# Reading an Antibody Interface: Variants against the Major Tropism Determinant N-terminal Domain-Containing Protein

Target sequence: MGPWKPITTEAALGVNTGAASNVSSSRYVRLFNTAAVGTEHLVTLEQSGGTDIGTFTLDGQQEAIIQKDPSDQLFAANAAVMAVGVAINSN

Starting antibody Fv, heavy and light variable domains: VH: QVQLVQSGAEVKKPGASVKVSCKASGYTSTNYVIHWVRQAPGQGLEWMGWINFGDGDTNYAQKFQGRVTMTRDTSISTAYMELSRLRSDDTAVYYCARTRDRGDRDARNAMVYWGQGTLVTVSS VL: DIQMTQSPSSLSASVGDRVTITCRASQSIKDDLNWYQQKPGKAPKLLIYAADKLESGVPSRFSGSGSGTDFTLTISSLQPEDFATYYCQQDYSRQYTFGQGTKVEIK

Predicted structure:
Amino acid sequence: MGPWKPITTEAALGVNTGAASNVSSSRYVRLFNTAAVGTEHLVTLEQSGGTDIGTFTLDGQQEAIIQKDPSDQLFAANAAVMAVGVAINSN
Amino acid sequence: QVQLVQSGAEVKKPGASVKVSCKASGYTSTNYVIHWVRQAPGQGLEWMGWINFGDGDTNYAQKFQGRVTMTRDTSISTAYMELSRLRSDDTAVYYCARTRDRGDRDARNAMVYWGQGTLVTVSS
Amino acid sequence: DIQMTQSPSSLSASVGDRVTITCRASQSIKDDLNWYQQKPGKAPKLLIYAADKLESGVPSRFSGSGSGTDFTLTISSLQPEDFATYYCQQDYSRQYTFGQGTKVEIK
């Protein structure tokens, strides 16, 4: 993974579809689970209308950078999961 | 202690626009959501939309899509709701309401703190 | 949109009564339901969130229950300050909706 640049303000994800965010319409989102190692939280990606696309588990103190369509929205099982929009260069 | 103070009552003619402000005090975070909810005289509560105060993301009720604009100014801790092409049935008290700070681990968008309400009267 | 239907529309009760208000969603909303109290001329006040969690500072005589489509707000012993209108509201969908309200009046 090449270097990345935060381009939005980091904020906790909401915990359901009603609180889901497209993270400033970002195509790339860095997620970080601030919980202790061993405390896993499910992250859900949805279409803007609330239809689920997919899910994955993020362990405590782990990060992931994911790609999505700009309008796709995210929520997590717990607000310990922080999200920030990023820009990525392919190096 | 979180306080939300809204702008004063307004009287508008049909076809005009109104912009209501909601100023927050008593905290330093931007990690919350501001809802706008209206209540016509003698009627129930009607959700209009929300704005994420931190990143400016908006989510509008379908009924108001195309007529409502929600904005915020983080430098003065103020959210705005503008409703255009006003009709007489837009006469209502307009409330702003705020969630808890999302760093609180309960990141639901429940409406915890409420402004005092702003009466907007639309009449010819 | 998810329709929220409250029952009853109004009720009369005496101080000390146990009061039960129901809210039905047109589809499952899991536990994503909130209850608000509104007194005349005042802004609403959050009582219950996530179907059954009591908001800080709310008296313990208030409780919520239910999941899926059927939800209940209970006031175990009605007090004079509890005469108000109560609204349920779902936050399961990004198209948030309120119930029509239940007015609790003095008998």

The target is the major tropism determinant N-terminal domain-containing protein, possibly one domain of it. H: and L: mark the antibody's heavy and light chains; residues without a prefix belong to the target. Numbering runs sequentially along each chain, not by an antibody scheme.

Everything below is computed: the structures are models, and each reported effect on binding is a calculated judgement of the interface, not a measurement.

The modelled site is mostly loop, rich in glycine, alanine and small polar residues, so much of what it offers is exposed backbone. In the starting design, H:Arg102 hydrogen-bonds through its side chain to the backbone of Ala12 and Ala19, while H:Arg108 packs on Val15 and H:Asn109 on Ala19. On the light chain, L:Asp32 hydrogen-bonds to Asn16, as does the backbone of L:Asp91. L:Tyr92 pairs backbone to backbone with Gly18, L:Tyr96 reaches the Gly18 backbone with its side chain, and L:Arg94 bonds to Gln73 and the Ala20 backbone.

Each variant is compared with the template, the best design so far.

## Light-chain CDR3 and the heavy-chain CDR3 arginine

Problem: The mutation L:Tyr92Ser, in light-chain CDR3, swaps a large aromatic side chain for a small polar one. What happens to the interface?

Solution: The modelled interface improves, and L:Ser92 joins the template. The backbone pairing with Gly18 gives way to light contact with Thr17 and Gly18. The tyrosine's bulk is probably not needed here, though the contacts alone don't explain the gain.

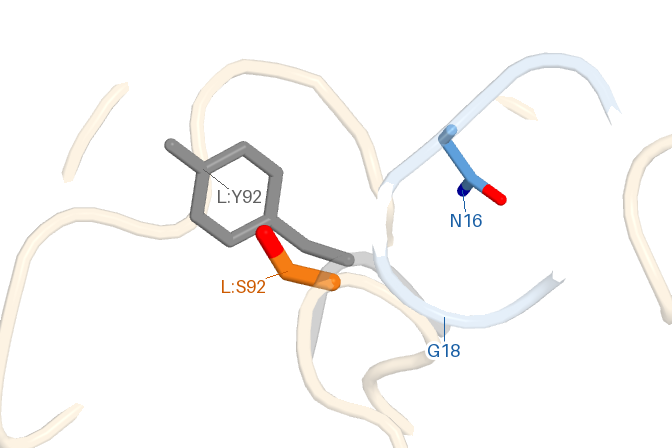
Close-up of L:Tyr92Ser near target Asn16 and Gly18, with the old side chain gray, the new one orange and the target blue. Each close-up shows one of several predicted models, with close polar atoms joined by dashes; the discussion ignores those that don't recur across predictions.

Problem: H:Arg102Phe, in heavy-chain CDR3, trades a long positive side chain for an aromatic ring. Does the ring serve as well?

Solution: This variant ranks far worse, so the template stands. H:Arg102 hydrogen-bonds to the Ala12 backbone and packs on Ala12; with phenylalanine, the model finds no dependable placement. The likely reason is that phenylalanine cannot replace arginine's polar contact.

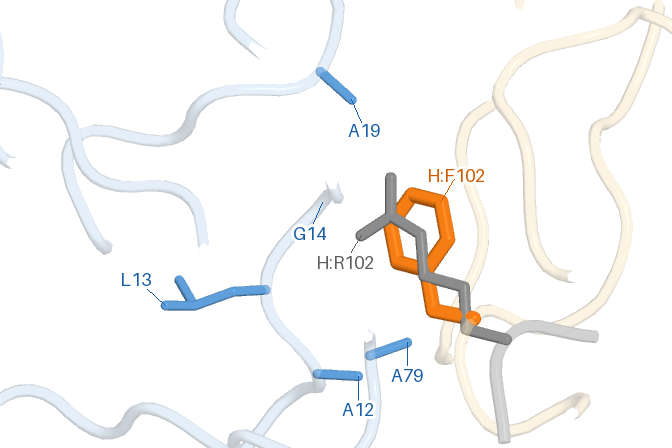
Close-up of H:Arg102Phe near target Ala12, Leu13, Gly14, Ala19 and Ala79.

Problem: L:Tyr96Met, back in light-chain CDR3, replaces a ring bearing a hydroxyl with a flexible, largely non-polar chain. Can methionine take over?

Solution: The mutation is predicted to be very harmful and is dropped. L:Tyr96 packs on Gly18 and hydrogen-bonds to its backbone, whereas the methionine variant has no reliable modelled pose. Loss of the hydroxyl's hydrogen bond is a plausible cause.

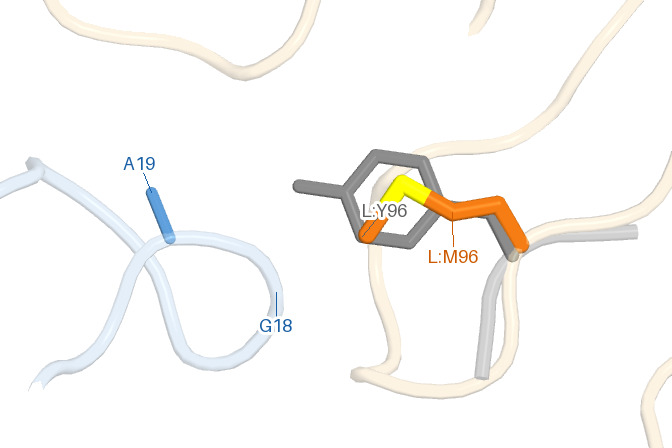
Close-up of L:Tyr96Met near target Gly18 and Ala19.

## Heavy-chain CDR2 and CDR3

Problem: Four mutations come together: H:Gly54Leu in CDR2, and H:Asp104Gly, H:Arg105Lys and H:Val112Ala in CDR3. What is their combined effect?

Solution: Together they are expected to make a stronger binder, and all four enter the template. H:Leu54 packs on Thr9 and Ala11, where glycine only grazed Thr9. H:Gly104 gains a backbone pairing with Ala79, H:Lys105 makes only slight contacts, and H:Ala112 has no steady one, like the valine before it. Some packing by H:Arg102 and H:Ala107 is lost. The added non-polar surface at position 54 may help, but no single mutation can be credited.

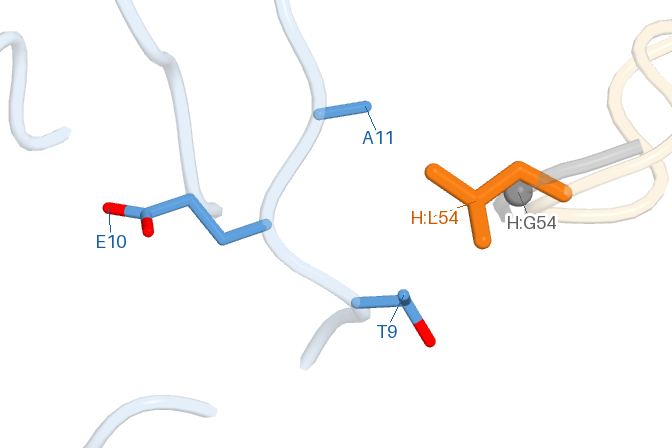
Close-up of H:Gly54Leu near target Thr9, Glu10 and Ala11.

Problem: H:Arg108Ile, in heavy-chain CDR3, exchanges a charged side chain for a branched, non-polar one. Is the charge dispensable?

Solution: The modelled interface deteriorates sharply, and the template is unchanged. H:Arg108 only brushes Val15 and Asn16, and isoleucine has no steady contact. H:Asn109 gains a hydrogen bond to Asn16, but H:Ala107 loses its backbone pairing with Val15. Losing the arginine's charge may matter, yet such slight direct contacts don't account for so large a drop.

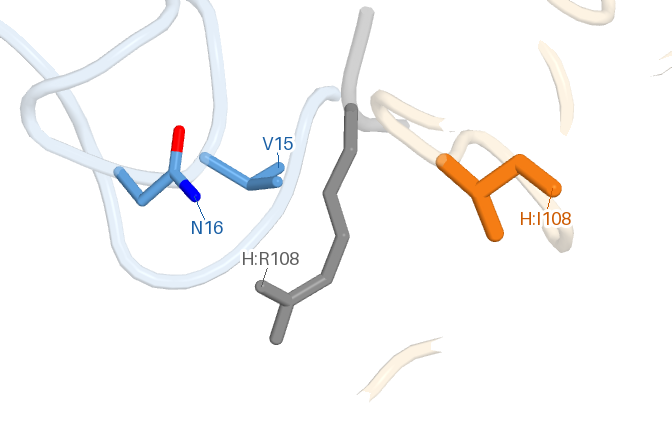
Close-up of H:Arg108Ile near target Val15 and Asn16.

Problem: H:Arg102Lys keeps the positive charge in heavy-chain CDR3, while L:Tyr96Trp keeps an aromatic ring in light-chain CDR3. Are these conservative swaps tolerated as a pair?

Solution: The pair ranks worse and is not kept. H:Lys102 loses the arginine's light contacts with Ala12, Leu13, Gly14 and Ala19. L:Trp96 still packs on Gly18 and bonds to its backbone. H:Trp50 and H:Asp55 gain contacts, but H:Ala107, H:Asn109 and L:Asp32 each lose one. Lysine's different shape may leave it a poor stand-in for arginine, though the tryptophan could share the blame.

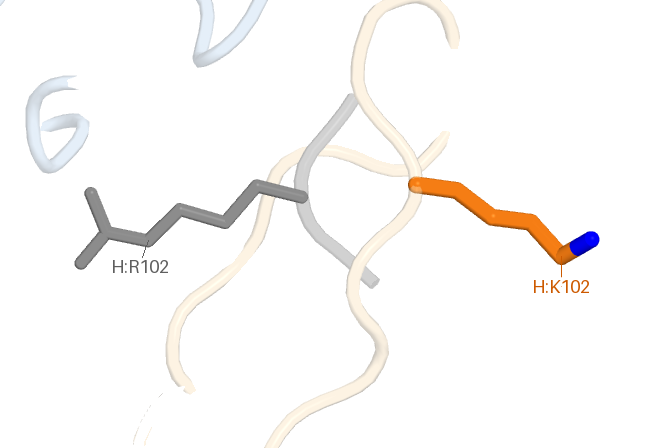
Close-up of H:Arg102Lys, with the old binder laid onto the new pose and no target residue close enough to be drawn.

## Around Gly18, from both chains

Problem: L:Arg94Leu, in light-chain CDR3, removes a positive charge but keeps a fair-sized side chain. Is size enough?

Solution: This variant is expected to be a much weaker binder, so arginine stays. L:Arg94 packs on Gly18 and hydrogen-bonds to the Ala20 backbone; the leucine version yields no trustworthy pose. Leucine cannot make that hydrogen bond, which may contribute to the loss.

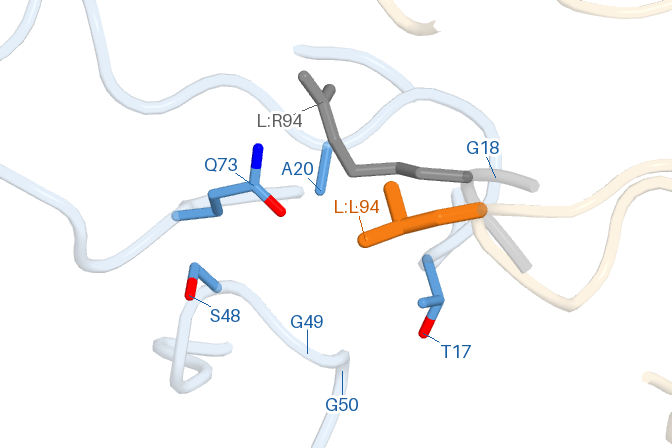
Close-up of L:Arg94Leu near target Thr17, Gly18, Ala20, Ser48, Gly49, Gly50 and Gln73.

Problem: H:Trp50Lys puts a charge in place of a large aromatic in CDR2, and H:Arg108His shortens a basic side chain in CDR3. How does the double variant fare?

Solution: It is predicted to be severely harmful, and neither mutation is carried forward. H:Lys50 gains a hydrogen bond to the Gly18 backbone, but H:His108 has no steady contact. The whole pose shifts: H:Ala107 loses its pairing with Val15, L:Asp91 its pairing with Gly18, and L:Arg94 its packing there. One new bond probably cannot offset these losses, and the two mutations cannot be separated.

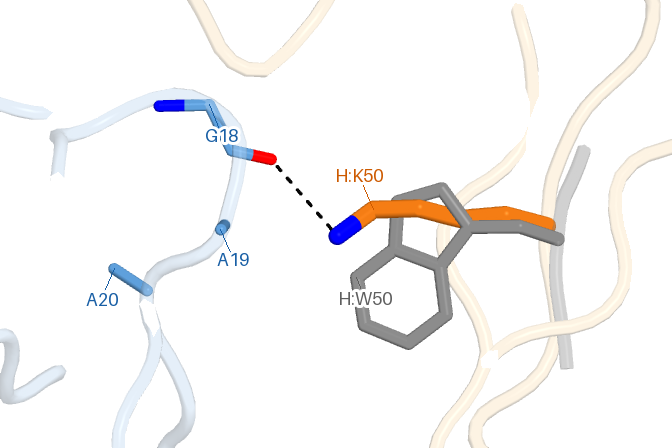
Close-up of H:Trp50Lys near target Gly18, Ala19 and Ala20.

Problem: H:Lys105Arg, in heavy-chain CDR3, exchanges one positive side chain for another, and L:Ser92Tyr brings an aromatic into light-chain CDR3. Does the pair help?

Solution: The pair is expected to hurt, and the template holds. H:Arg105 loses the lysine's faint contacts with Val15, Ala77 and Asn78. L:Tyr92 gains a backbone pairing with Gly18 while L:Asp91 loses its own. The result fits the idea that bulk at L:92 is unwelcome, but H:Lys105Arg may also contribute.

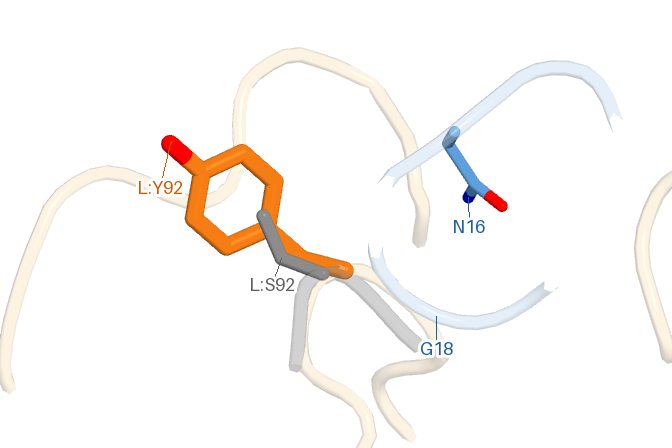
Close-up of L:Ser92Tyr near target Asn16 and Gly18.

## Heavy-chain CDR2 against the strands and loops

Problem: Two neighbours in CDR2 change together: H:Leu54His becomes polar and aromatic, and H:Asp55Phe turns from acidic to non-polar and aromatic. What does the pair do?

Solution: The modelled interface improves greatly, and both mutations join the template. H:His54 keeps the leucine's packing on Thr9 and Ala11 and adds a hydrogen bond to the Thr9 backbone. H:Phe55 packs on Ala11, Val23 and Ala83, where aspartate barely met the target, and its own backbone bonds to Ser24. H:Trp50 and H:Asp57 also gain hydrogen bonds, to the Gly18 backbone and to Ser21, while L:Asp91 and L:Arg94 lose contacts with Gly18. A non-polar ring probably suits this patch better than a charge, but the gain belongs to the pair.

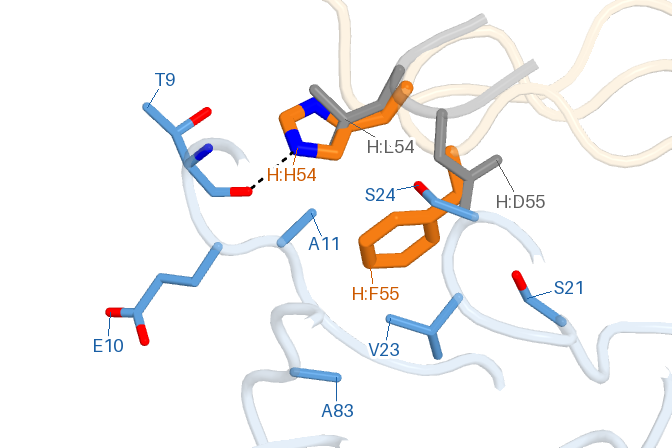
Close-up of H:Leu54His and H:Asp55Phe, with the old binder laid onto the new pose, near target Thr9, Glu10, Ala11, Ser21, Val23, Ser24 and Ala83.

Problem: L:Arg94Ile, in light-chain CDR3, again tests a non-polar side chain at this position, now in the improved template. Does it behave like leucine?

Solution: The mutation is predicted to be harmless, neither helping nor hurting, so arginine is retained. L:Arg94 packs on Thr17 and Gln73 and hydrogen-bonds to Gln73 and the Ala20 backbone; isoleucine only packs on Gly49. The lost bonds show no net cost here, perhaps because the non-polar contact compensates. Why leucine fared so badly in the earlier template remains unexplained.

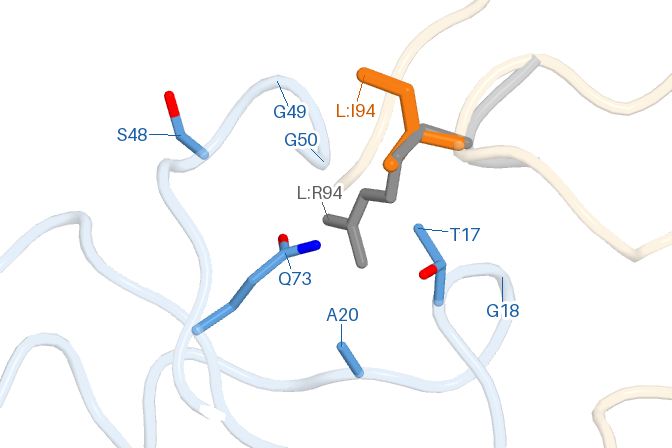
Close-up of L:Arg94Ile near target Thr17, Gly18, Ala20, Ser48, Gly49, Gly50 and Gln73.

Problem: H:Asp57Leu, in heavy-chain CDR2, replaces an acidic side chain with a non-polar one of similar size. Is the acid needed?

Solution: This variant ranks far worse, and aspartate remains. H:Asp57 hydrogen-bonds to Ser21 and the Asn22 backbone and packs on both residues, while the leucine variant has no dependable pose. The probable reason is that leucine cannot form hydrogen bonds with this polar stretch.

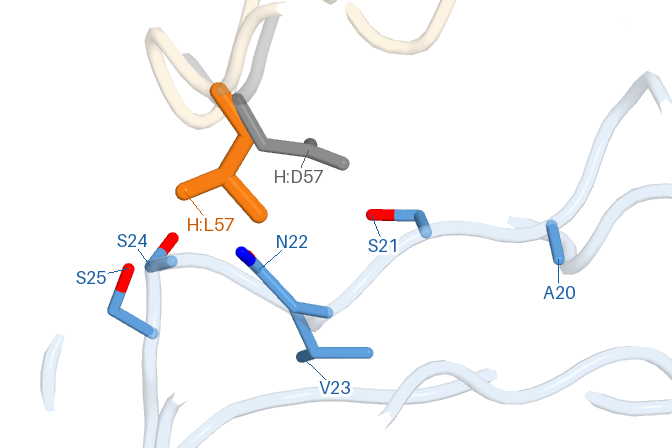
Close-up of H:Asp57Leu, laid onto the earlier design's pose, near target Ala20, Ser21, Asn22, Val23, Ser24 and Ser25.

## Polar contacts across both chains

Problem: Four mutations arrive at once: H:Arg102Glu in heavy-chain CDR3, L:Asp32Asn in light-chain CDR1, and L:Arg94Gln and L:Tyr96Pro in light-chain CDR3. Can the interface absorb them?

Solution: The combination is expected to be a far weaker binder and is rejected. In the template, H:Arg102 packs on Ala12 and Gly14, L:Asp32 bonds to Asn16, L:Arg94 to Gln73 and the Ala20 backbone, and L:Tyr96 to the Gly18 backbone. None of the replacements is placed reliably. Reversing the charge at H:102 and removing the tyrosine ring are likely contributors, but the shares are unknown.

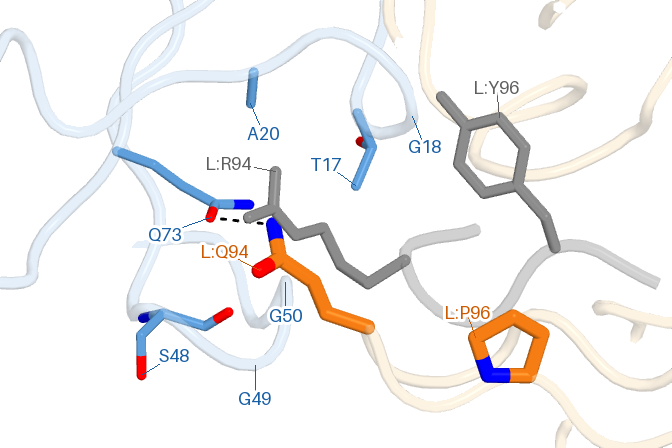
Close-up of L:Arg94Gln and L:Tyr96Pro near target Thr17, Gly18, Ala20, Ser48, Gly49, Gly50 and Gln73.

Problem: L:Ser93Asp, in light-chain CDR3, adds a negative charge to a small polar position. Does the charge matter?

Solution: It leaves the predicted ranking essentially level, so serine stays. Serine grazes Gly18, and aspartate grazes Thr17 and Gly18. L:Arg94 gains a hydrogen bond to the Thr17 backbone as H:Asn109 loses one to the Gly18 backbone. With so little direct contact, the charge probably has little to act on.

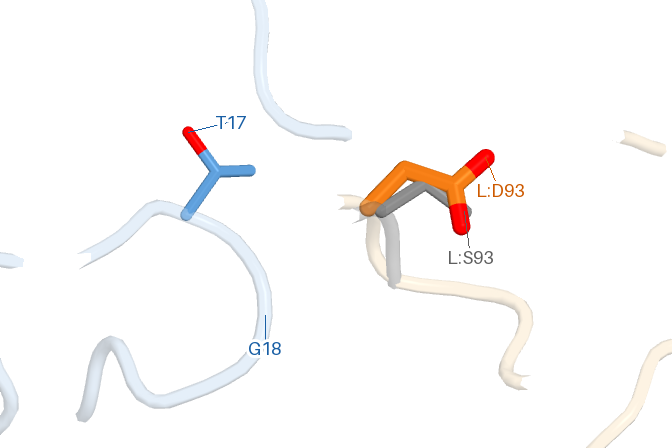
Close-up of L:Ser93Asp near target Thr17 and Gly18.

Problem: H:Phe55Leu, in CDR2, keeps a non-polar side chain but drops the ring, while H:Arg102Ser, in CDR3, shortens a long basic one. What does the pair cost or gain?

Solution: The modelled interface deteriorates badly, and the template stays put. H:Leu55 keeps its packing on Val23 and its backbone bond to Ser24 but loses Ala11 and Ala83. H:Ser102 has no steady contact. H:Trp50 and H:His54 also lose their hydrogen bonds to the target backbone, outweighing a new pairing between H:Gly104 and Ala79. The smaller side chains probably cover less surface, though the two effects cannot be divided.

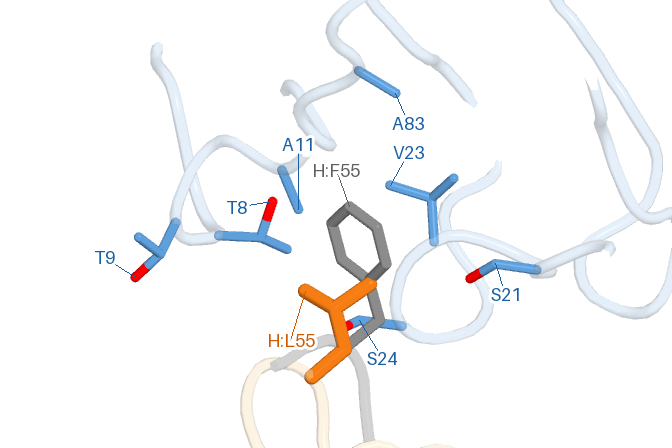
Close-up of H:Phe55Leu near target Thr8, Thr9, Ala11, Ser21, Val23, Ser24 and Ala83.

Problem: L:Ser92Asp, in light-chain CDR3, gives a small polar position an acidic group. Is it accepted?

Solution: The mutation is predicted to be neutral, and the template keeps serine. Both residues pair backbone to backbone with Gly18. Since that contact doesn't rely on the side chain, a modest change there plausibly matters little.

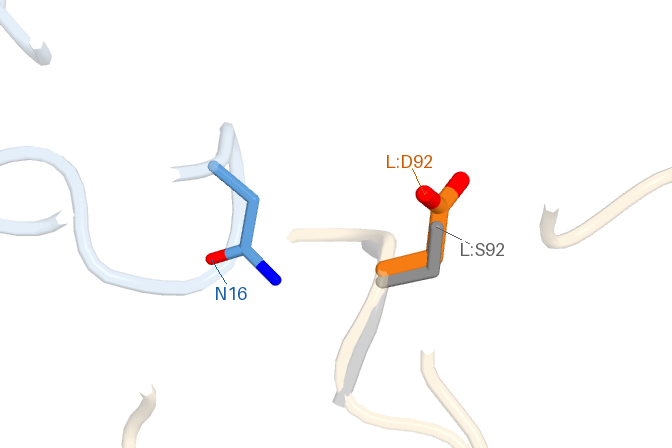
Close-up of L:Ser92Asp near target Asn16.

## The resulting design and what the site wants

The overall best is the template formed by H:Leu54His and H:Asp55Phe on top of the earlier accepted mutations. Relative to the start it carries H:Gly54His, H:Asp55Phe, H:Asp104Gly, H:Arg105Lys, H:Val112Ala and L:Tyr92Ser, and it ranks far better.

Final design: VH: QVQLVQSGAEVKKPGASVKVSCKASGYTSTNYVIHWVRQAPGQGLEWMGWINFHFGDTNYAQKFQGRVTMTRDTSISTAYMELSRLRSDDTAVYYCARTRDRGGKDARNAMAYWGQGTLVTVSS VL: DIQMTQSPSSLSASVGDRVTITCRASQSIKDDLNWYQQKPGKAPKLLIYAADKLESGVPSRFSGSGSGTDFTLTISSLQPEDFATYYCQQDSSRQYTFGQGTKVEIK

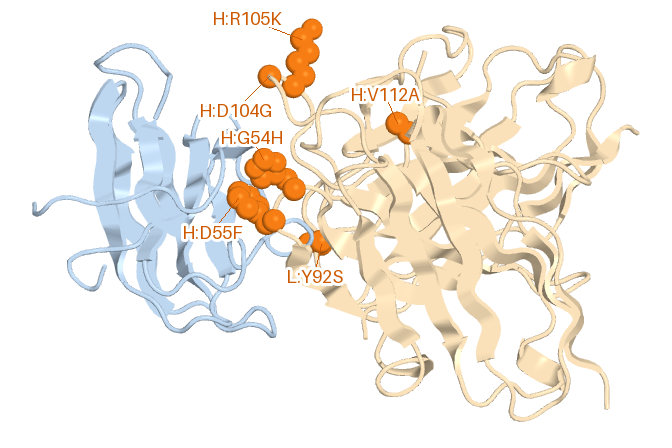
The whole final complex, with the target pale blue, the binder pale orange and the side chains that differ from the start shown as orange spheres.

The predictions favor a binder that covers the small non-polar patches and hydrogen-bonds to the exposed backbone. In heavy-chain CDR2, they favor an aromatic at H:55 over Ala11, Val23 and Ala83, histidine at H:54 beside Thr9, and an acid at H:57 facing Ser21 and Asn22. The first two preferences rest on combined mutations; the third is tested alone.

In heavy-chain CDR3, arginine is the safest choice at H:102 and H:108. Phenylalanine at the first and isoleucine at the second each fail alone, while the other substitutes fail only in company. Keeping H:Trp50 is also prudent, though its one replacement came with another mutation.

In light-chain CDR3, L:Tyr96 is best kept for its contacts with Gly18: methionine is predicted to be very harmful, while tryptophan and proline were tried only in combinations. L:92 favors a small polar or acidic residue over tyrosine, and L:93 accepts serine or aspartate. L:94 depends on context, since leucine fails in one template and isoleucine is neutral in a later one. Above all, the predictions advise against giving up the polar side chains at H:57 and L:96 for purely space-filling ones.